A leucine stands out among the lysines and acidic side chains of the helical site on this target, a bacterial four helix bundle protein.

Target sequence: MFKFENLKVYQKALVFADIVYRITNSWPKQEIYGLTNQFRRAAISIALNIAEGSSRTNKDFSHFLSLARGSCFECVAILMIAKNQKLITNNQYLDIYGKCLEMSKMLSSLRTKINGN

Starting antibody Fv: VH: DVQLQESGPSLVKPSQTLSLTCSVTGDSISENYLSWIRKFPGNRLEYMGFVINEELKYYNPSLKSRISITRDTSKNQYYLDLNSVTTEDTATYYCANYPLTYWGQGTLVTVSA VL: DIVLTQSPATLSVTPGNSVSLSCRASQSVSILLHWYQQKSHESPRLLIKYATDRESGIPSRFSGSGSGTDFTLSINSVETEDFGMYFCQQSFDTPYTFGGGTKLEIK

Co-folded model of the target and the binder:
Amino acid sequence: MFKFENLKVYQKALVFADIVYRITNSWPKQEIYGLTNQFRRAAISIALNIAEGSSRTNKDFSHFLSLARGSCFECVAILMIAKNQKLITNNQYLDIYGKCLEMSKMLSSLRTKINGN
Amino acid sequence: DVQLQESGPSLVKPSQTLSLTCSVTGDSISENYLSWIRKFPGNRLEYMGFVINEELKYYNPSLKSRISITRDTSKNQYYLDLNSVTTEDTATYYCANYPLTYWGQGTLVTVSA
Amino acid sequence: DIVLTQSPATLSVTPGNSVSLSCRASQSVSILLHWYQQKSHESPRLLIKYATDRESGIPSRFSGSGSGTDFTLSINSVETEDFGMYFCQQSFDTPYTFGGGTKLEIK
């Protein structure tokens, strides 16, 4: 079992990616190479940056946690576009926004812990 | 640590607005979100809604036309307004942070004539 | 709405014995299932988050398991302070919902 698999924020990032796949699965097929692709890639990148960073020094891990947090911000931006294009409901928007915000806080807290603060 | 405390009237007449305050200490509310939950007689819990900021508010559809959740960041306070209450709104009302780690003490609100 | 069904409704146990409380979701909630304890005259207290992650300060006799639709809260060697209500709650999709609760009482 790899070290990062026990990180709760990693496990939550996997669930988030699954939710994004489920939501985008109903989107118009013309979005496969557009907004669907971008949203799924941003969602997956949260988990991937956590995993890659966990293999490195604490300084490098902190940097990858910042990249993962940046991917959360990217998800929010895409979510706002999706809402404006009426691809998601207001309730889906608020739910997903809250999940991104929570992961962002978890990533910041983890970064503080590994920096010895 | 974060501490939460509900305050407001314990008795409200039918058709009036129930107004509660949640006071937060030990953390700033500017970057957090807060939930309101209520517990009915008989131990049924209902998630009423949450607020992240003035533009990002979720209300349970069962309450959407009657509920308002607001905040005042300068006072570190959140507010619940529930309009047009009936006796079925009698419950203990809680505020809690996300993911419901810290809960207030709760306040029993009875709706009766 | 995602319905969470808790069973049994009441569980009587002699202190020192172990118990398991069940929560079943009407659809998958993945790991976004949380457990709370509420004793008389107290507010709910978070025990387990994300199905298995014990909250800081919670005794190790409490553990959570499951994912998807079937979840279990286990209490090894129940102590007298453990009696009260236990609720599960899902945060997978809105409206977020709670189970009906299991009352843990002394046998």

All structures and binding outcomes here come from computed predictions, not measurements. Antibody residues carry H: for the heavy chain or L: for the light chain and are numbered sequentially along each; target residues have no prefix. Each variant is built from and compared with the reference, the best design so far.

## Variant 1

Q: What does S to T at position L:30, in CDR-L1, do?

A: The modelled interaction gets weaker, so the starting design remains the reference. Either side chain rests against V15. Elsewhere, L:F92 gains contact with R22, but H:Y98 loses its hydrogen bond to E102, suggesting that the added methyl group shifts the fit.

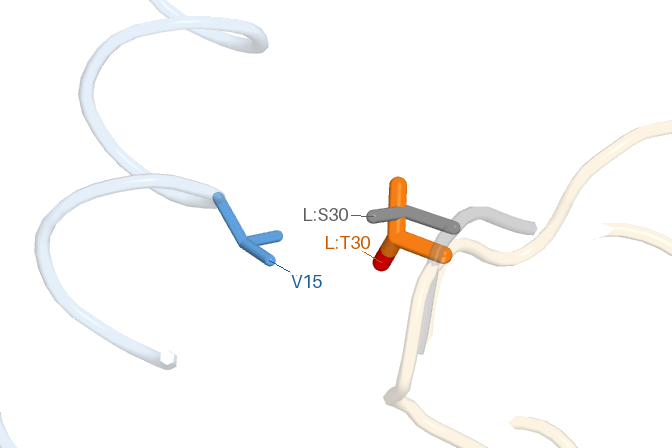
S (gray) to T (orange) at position L:30, with target residue V15 in blue. Only one of the repeated predictions is pictured each time, with dashes for its possible hydrogen bonds; a bond that most other predictions lack is treated as absent in the text.

## Variant 2

Q: How does L to Y at position H:56, in CDR-H2, fare?

A: It is predicted to impair binding and is dropped. Leucine lies against Y93, Y97 and the site's leucine, L94. Tyrosine adds a hydrogen bond to Y93 but gives up Y97, and that bond may not repay the lost packing.

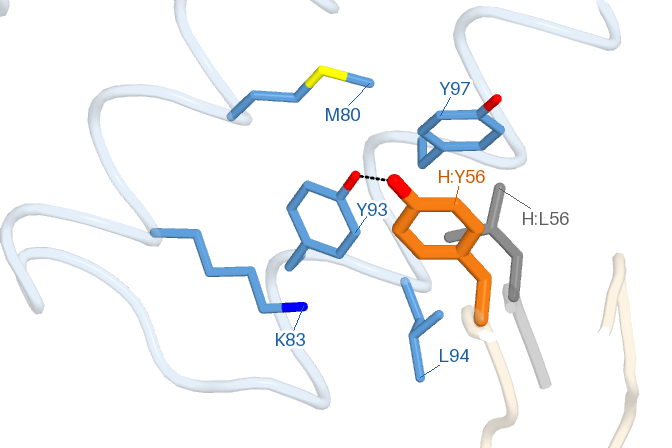
L to Y at position H:56, with Y93, L94 and Y97.

## Variant 3

Q: What follows from Y to F at position H:33, in CDR-H1?

A: The modelled interaction gets stronger, making this the reference. The ring keeps L101 and gains G98. H:Y98 also reaches G98 but loses its hydrogen bond to E102, which H:P99 now touches. Removing the hydroxyl probably lets the ring settle closer to the helix, where glycine leaves room.

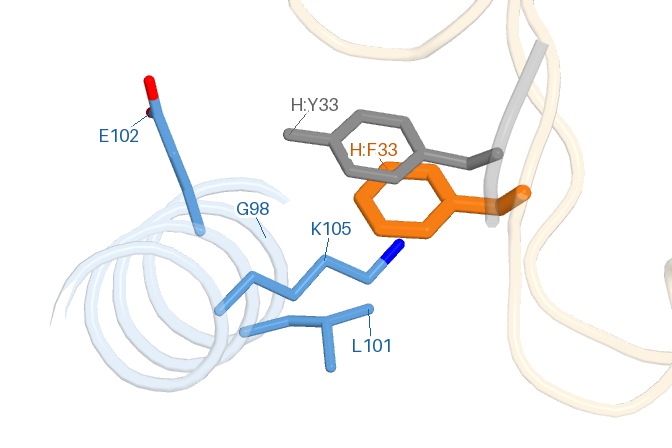
Y to F at position H:33, with G98, L101 and E102.

## Variant 4

Q: What about L to I at position H:56, with L to M at position L:32?

A: Predicted binding is greatly impaired, and neither is kept. The heavy-chain leucine met Y93, L94 and Y97, and the light-chain one met V15. Both replacements alter shape while staying hydrophobic, but no reliable arrangement emerges to show which matters.

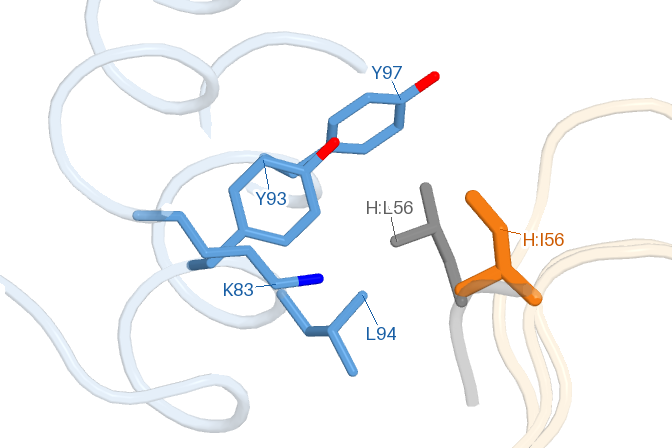
L to I at position H:56, with Y93, L94 and Y97.

## Variant 5

Q: How does F to Y at position H:33 combine with Y to D at position H:58, in CDR-H2?

A: The modelled interaction gets much weaker, leaving the antibody's placement uncertain and the reference unchanged. The first replacement undoes variant 3. The second puts a short acid where a ring covered N91 and L94, plausibly adding to the cost.

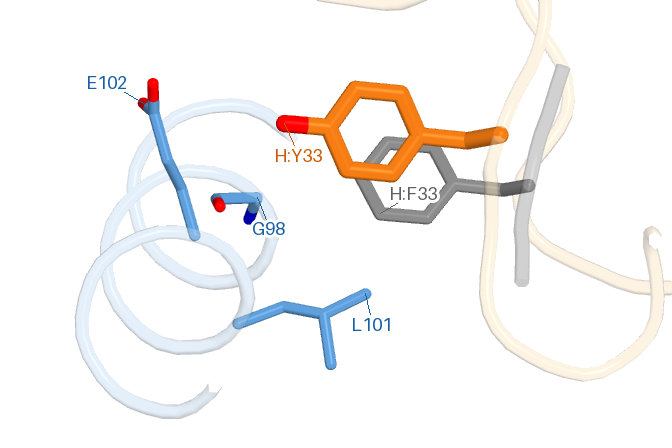
F to Y at position H:33, with G98, L101 and E102.

## Variant 6

Q: In CDR-L3, what comes of F to W at position L:92 and T to A at position L:94?

A: The pair is predicted to impair binding severely and is discarded. L:F92 touched I19 and hydrogen-bonded to K99 through its backbone, while L:T94 met D95. Tryptophan may crowd its neighbors and alanine may leave a gap, but the complex is too uncertain to tell.

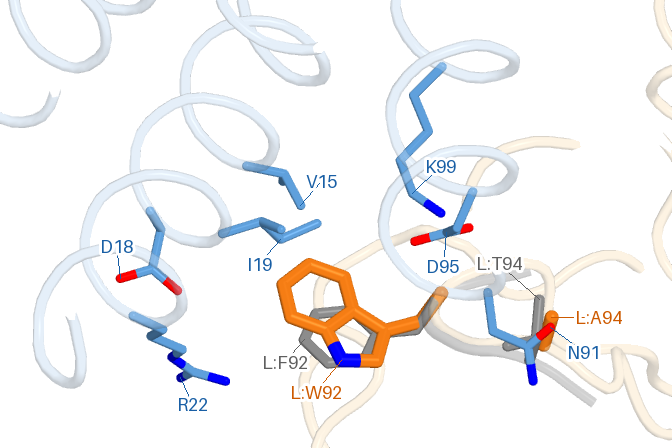
F to W at position L:92 and T to A at position L:94, overlaid on the reference pose with I19, D95 and K99.

## Variant 7

Q: What happens with Y to F at position H:58 plus, in CDR-L2, Y to Q at position L:50 and D to F at position L:53?

A: The modelled interaction becomes far weaker, so the reference stands. L:Y50 lay against K8, K12 and M106 and hydrogen-bonded to E102; L:D53 touched K8, and H:Y58 met N91 and L94. Losing the broad L:Y50 ring is a plausible cause, though the new contacts cannot be established.

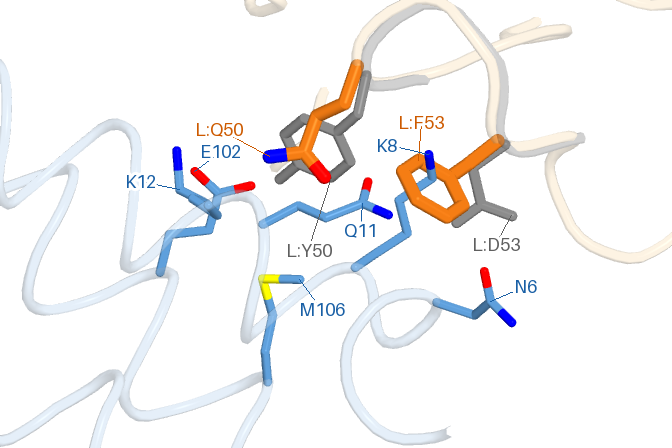
Y to Q at position L:50 and D to F at position L:53, overlaid on the reference pose with K8, K12 and E102.

## Variant 8

Q: What results from P to I at position H:99, in CDR-H3, S to W at position L:30 and F to Y at position L:92?

A: Predicted binding suffers heavily, and all are dropped. The original side chains touched E102, V15 and I19, respectively. Every replacement adds bulk, so crowding is possible, but there is no dependable structure to confirm it.

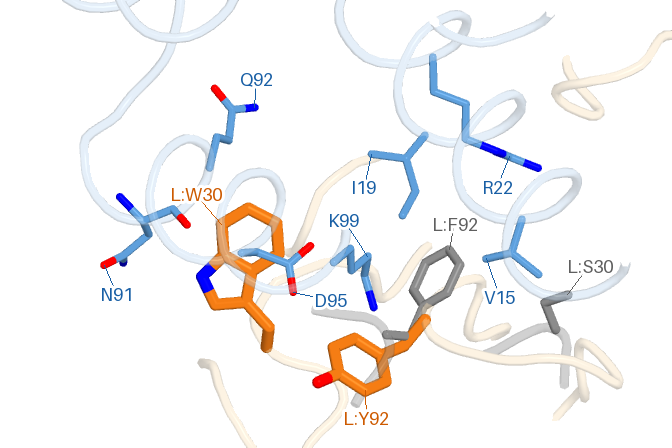
F to Y at position L:92 and S to W at position L:30, with V15, I19 and R22.

## Variant 9

Q: What about L to A at position L:32, with S to D at position L:91, in CDR-L3?

A: Together they are predicted to improve binding and become the reference. Position L:32 still touches V15, and L:91 keeps its backbone hydrogen bond to K99. L:S30 gains a hydrogen bond to D18, L:F92 reaches D18 and L:Y50 reaches Q11, while the heavy chain loses some contact with Y97, G98 and K105. Alanine may let the light chain approach more closely, and aspartate may suit the nearby lysine; their contributions are not separated.

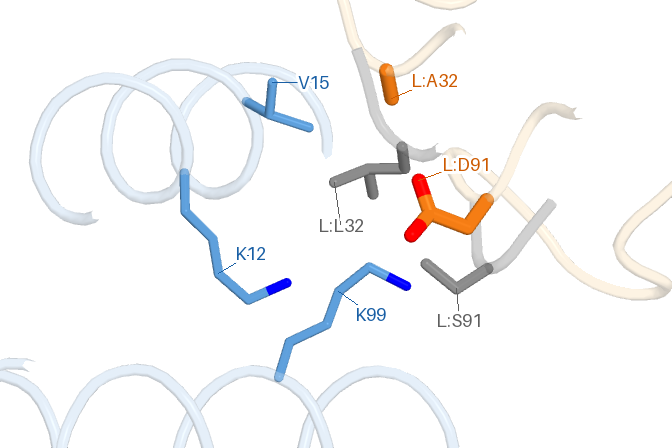
L to A at position L:32 and S to D at position L:91, with K12, V15 and K99.

## Variant 10

Q: In CDR-H2, how do K to R at position H:57 and Y to F at position H:58 fare?

A: The modelled interaction weakens, and neither is retained. Position H:57 only grazes L94 either way. The H:58 ring keeps N91 but loses L94, H:F50 also leaves L94, and H:P99 leaves E102. Poorer burial of the target's leucine is a likely explanation.

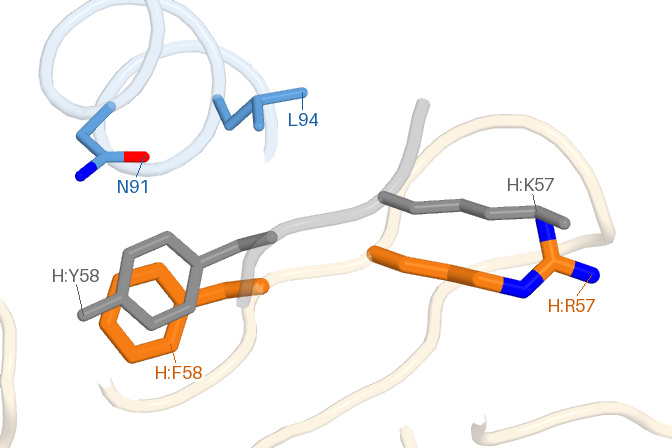
K to R at position H:57 and Y to F at position H:58, with N91 and L94.

## Variant 11

Q: What follows from Y to K at position H:58 and Y to H at position H:98, in CDR-H3?

A: They are predicted to impair binding greatly and are set aside. H:Y58 covered N91 and L94, whereas H:Y98 only brushed K12, G98, K99 and E102. That hints at the lost H:58 ring, although no trustworthy placement is available to check.

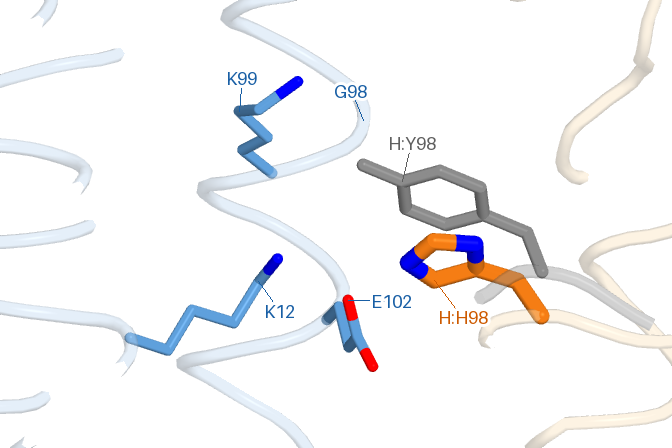
Y to H at position H:98, overlaid on the reference pose with K12, G98, K99 and E102.

## Variant 12

Q: What comes of L to D at position H:56, D to T at position L:53 and D to Q at position L:93, in CDR-L3?

A: The modelled interaction strengthens, and all three enter the reference. H:D56 keeps L94 and loses Y97, which H:I52 picks up. L:T53 rests on K8 and hydrogen-bonds to Q11, both of which aspartate scarcely reached. Glutamine at L:93 removes a negative charge beside D95, and L:T94 gains a backbone hydrogen bond to that acid. Reduced repulsion and the new bonds may both contribute.

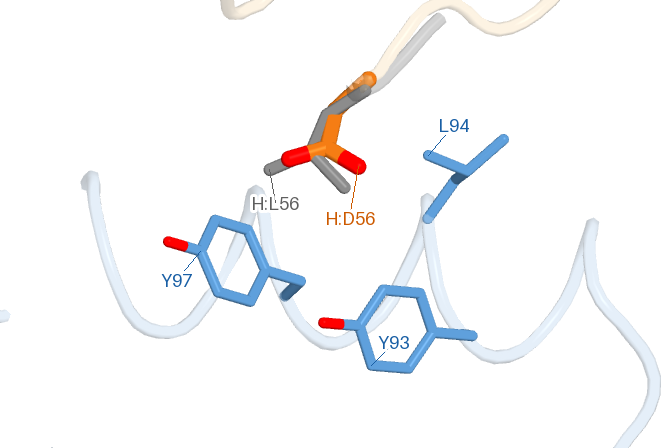
L to D at position H:56, with Y93, L94 and Y97.

## Variant 13

Q: What happens with F to V at position H:50, in CDR-H2, plus S to Y at position L:28 and S to R at position L:30, in CDR-L1?

A: The modelled interaction is much weaker, and the reference holds. H:F50 covered L94, L:S28 skimmed R22 and L:S30 hydrogen-bonded to D18. The new geometry is unresolved, but valine may be too short and arginine too bulky.

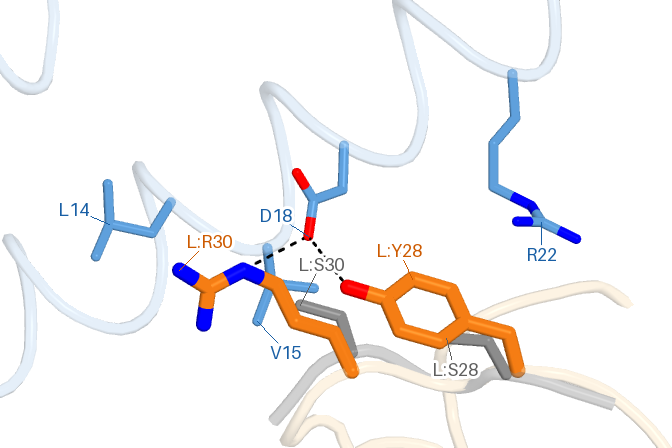
S to Y at position L:28 and S to R at position L:30, with V15, D18 and R22.

## Variant 14

Q: How does D to S at position H:56 combine with Y to F at position H:58?

A: The combination is predicted to impair binding and is not kept. Both original residues lay against L94. Serine hardly reaches it and phenylalanine retains only N91, again suggesting a cost to uncovering the leucine.

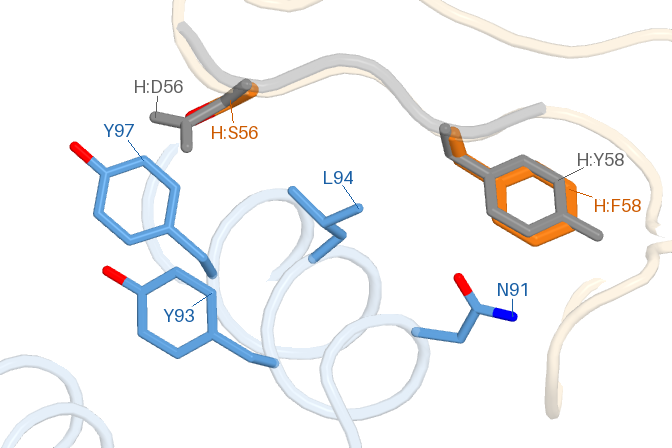
D to S at position H:56 and Y to F at position H:58, with N91 and L94.

## Variant 15

Q: What results from Y to R at position H:98 and T to H at position L:94?

A: The modelled interaction gets weaker, so both are dropped. Where tyrosine leaned on E102, arginine forms salt bridges with D95 and E102 but approaches the positive K99. Histidine touches D95 without threonine's backbone hydrogen bond, and H:P99 loses E102. Repulsion and lost contacts may outweigh the salt bridges.

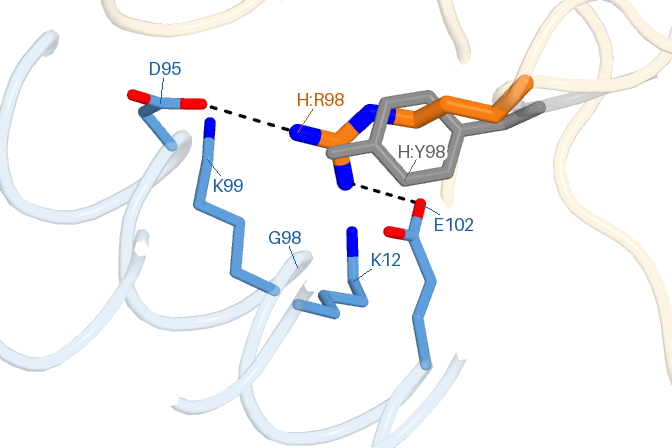
Y to R at position H:98, with D95, K99 and E102.

## Variant 16

Q: How do E to S at position H:31, in CDR-H1, and T to R at position L:52, in CDR-L2, fare?

A: They are predicted to improve binding and join the reference. Position H:31 gives up its backbone hydrogen bond to K105. Where threonine only grazed Q11, L:R52 lies against M1 and hydrogen-bonds to N6 and the backbone of E5. Its longer reach plausibly helps, though neither replacement is tested alone.

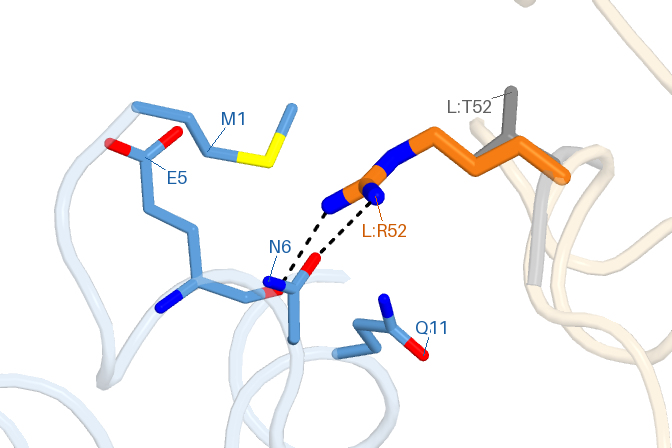
T to R at position L:52, with M1, E5, N6 and Q11.

## Variant 17

Q: What about K to D at position H:57, with T to K at position L:94?

A: The modelled interaction gets far weaker, and neither is carried forward. H:K57 had little contact with L94, while L:T94 touched D95 and bonded to it through the backbone. Lysine might complement that acid yet be too long to fit; without a credible complex, the cause stays open.

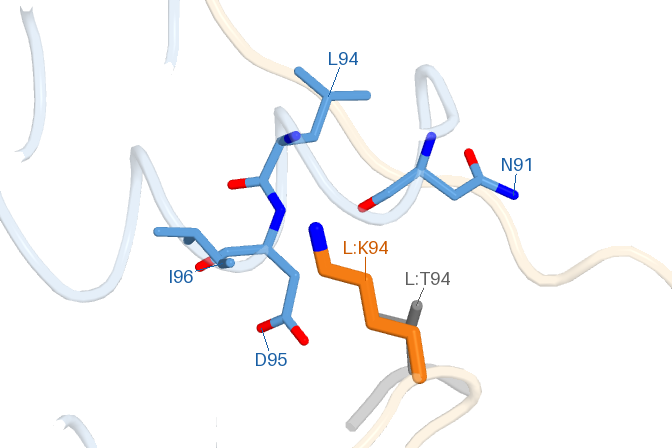
T to K at position L:94, overlaid on the reference pose with N91, L94 and D95.

## What the predictions favor

Variant 16 is the best design overall, with a confidently modelled interface and much stronger predicted binding than the start.

Final sequence: VH: DVQLQESGPSLVKPSQTLSLTCSVTGDSISSNFLSWIRKFPGNRLEYMGFVINEEDKYYNPSLKSRISITRDTSKNQYYLDLNSVTTEDTATYYCANYPLTYWGQGTLVTVSA VL: DIVLTQSPATLSVTPGNSVSLSCRASQSVSIALHWYQQKSHESPRLLIKYARTRESGIPSRFSGSGSGTDFTLSINSVETEDFGMYFCQQDFQTPYTFGGGTKLEIK

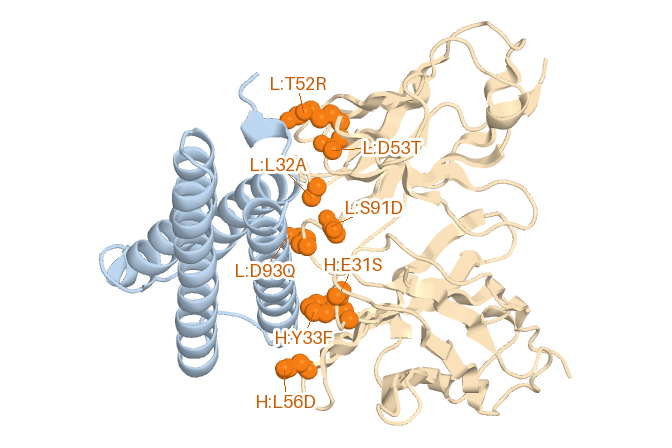
The final complex, with the target pale blue, the binder pale orange and side chains that differ from the start as orange spheres.

On the heavy chain, the predictions favor hydrophobic cover: H:F33 over G98 and L101, H:I52 against Y97, and the rings of H:F50 and H:Y58 around L94. Only H:F33 is isolated as a beneficial replacement.

On the light chain, they favor small side chains at L:S30 and L:A32 beside D18 and V15, flanked by aromatic L:Y50 and L:F92. Polar partners complete the interface: L:R52 reaches the target's N-terminus, L:T53 meets Q11, L:E55 pairs with K8, and L:D91, L:T94 and L:Y96 engage the D95 and K99 patch, with L:93 left neutral.

The predictions argue against uncovering L94, enlarging L:30 or placing like charges together near D95 or K99. Every variant replacing H:Y58, L:F92 or L:T94 also weakens the modelled interaction, always alongside other replacements, so keeping them is the cautious choice.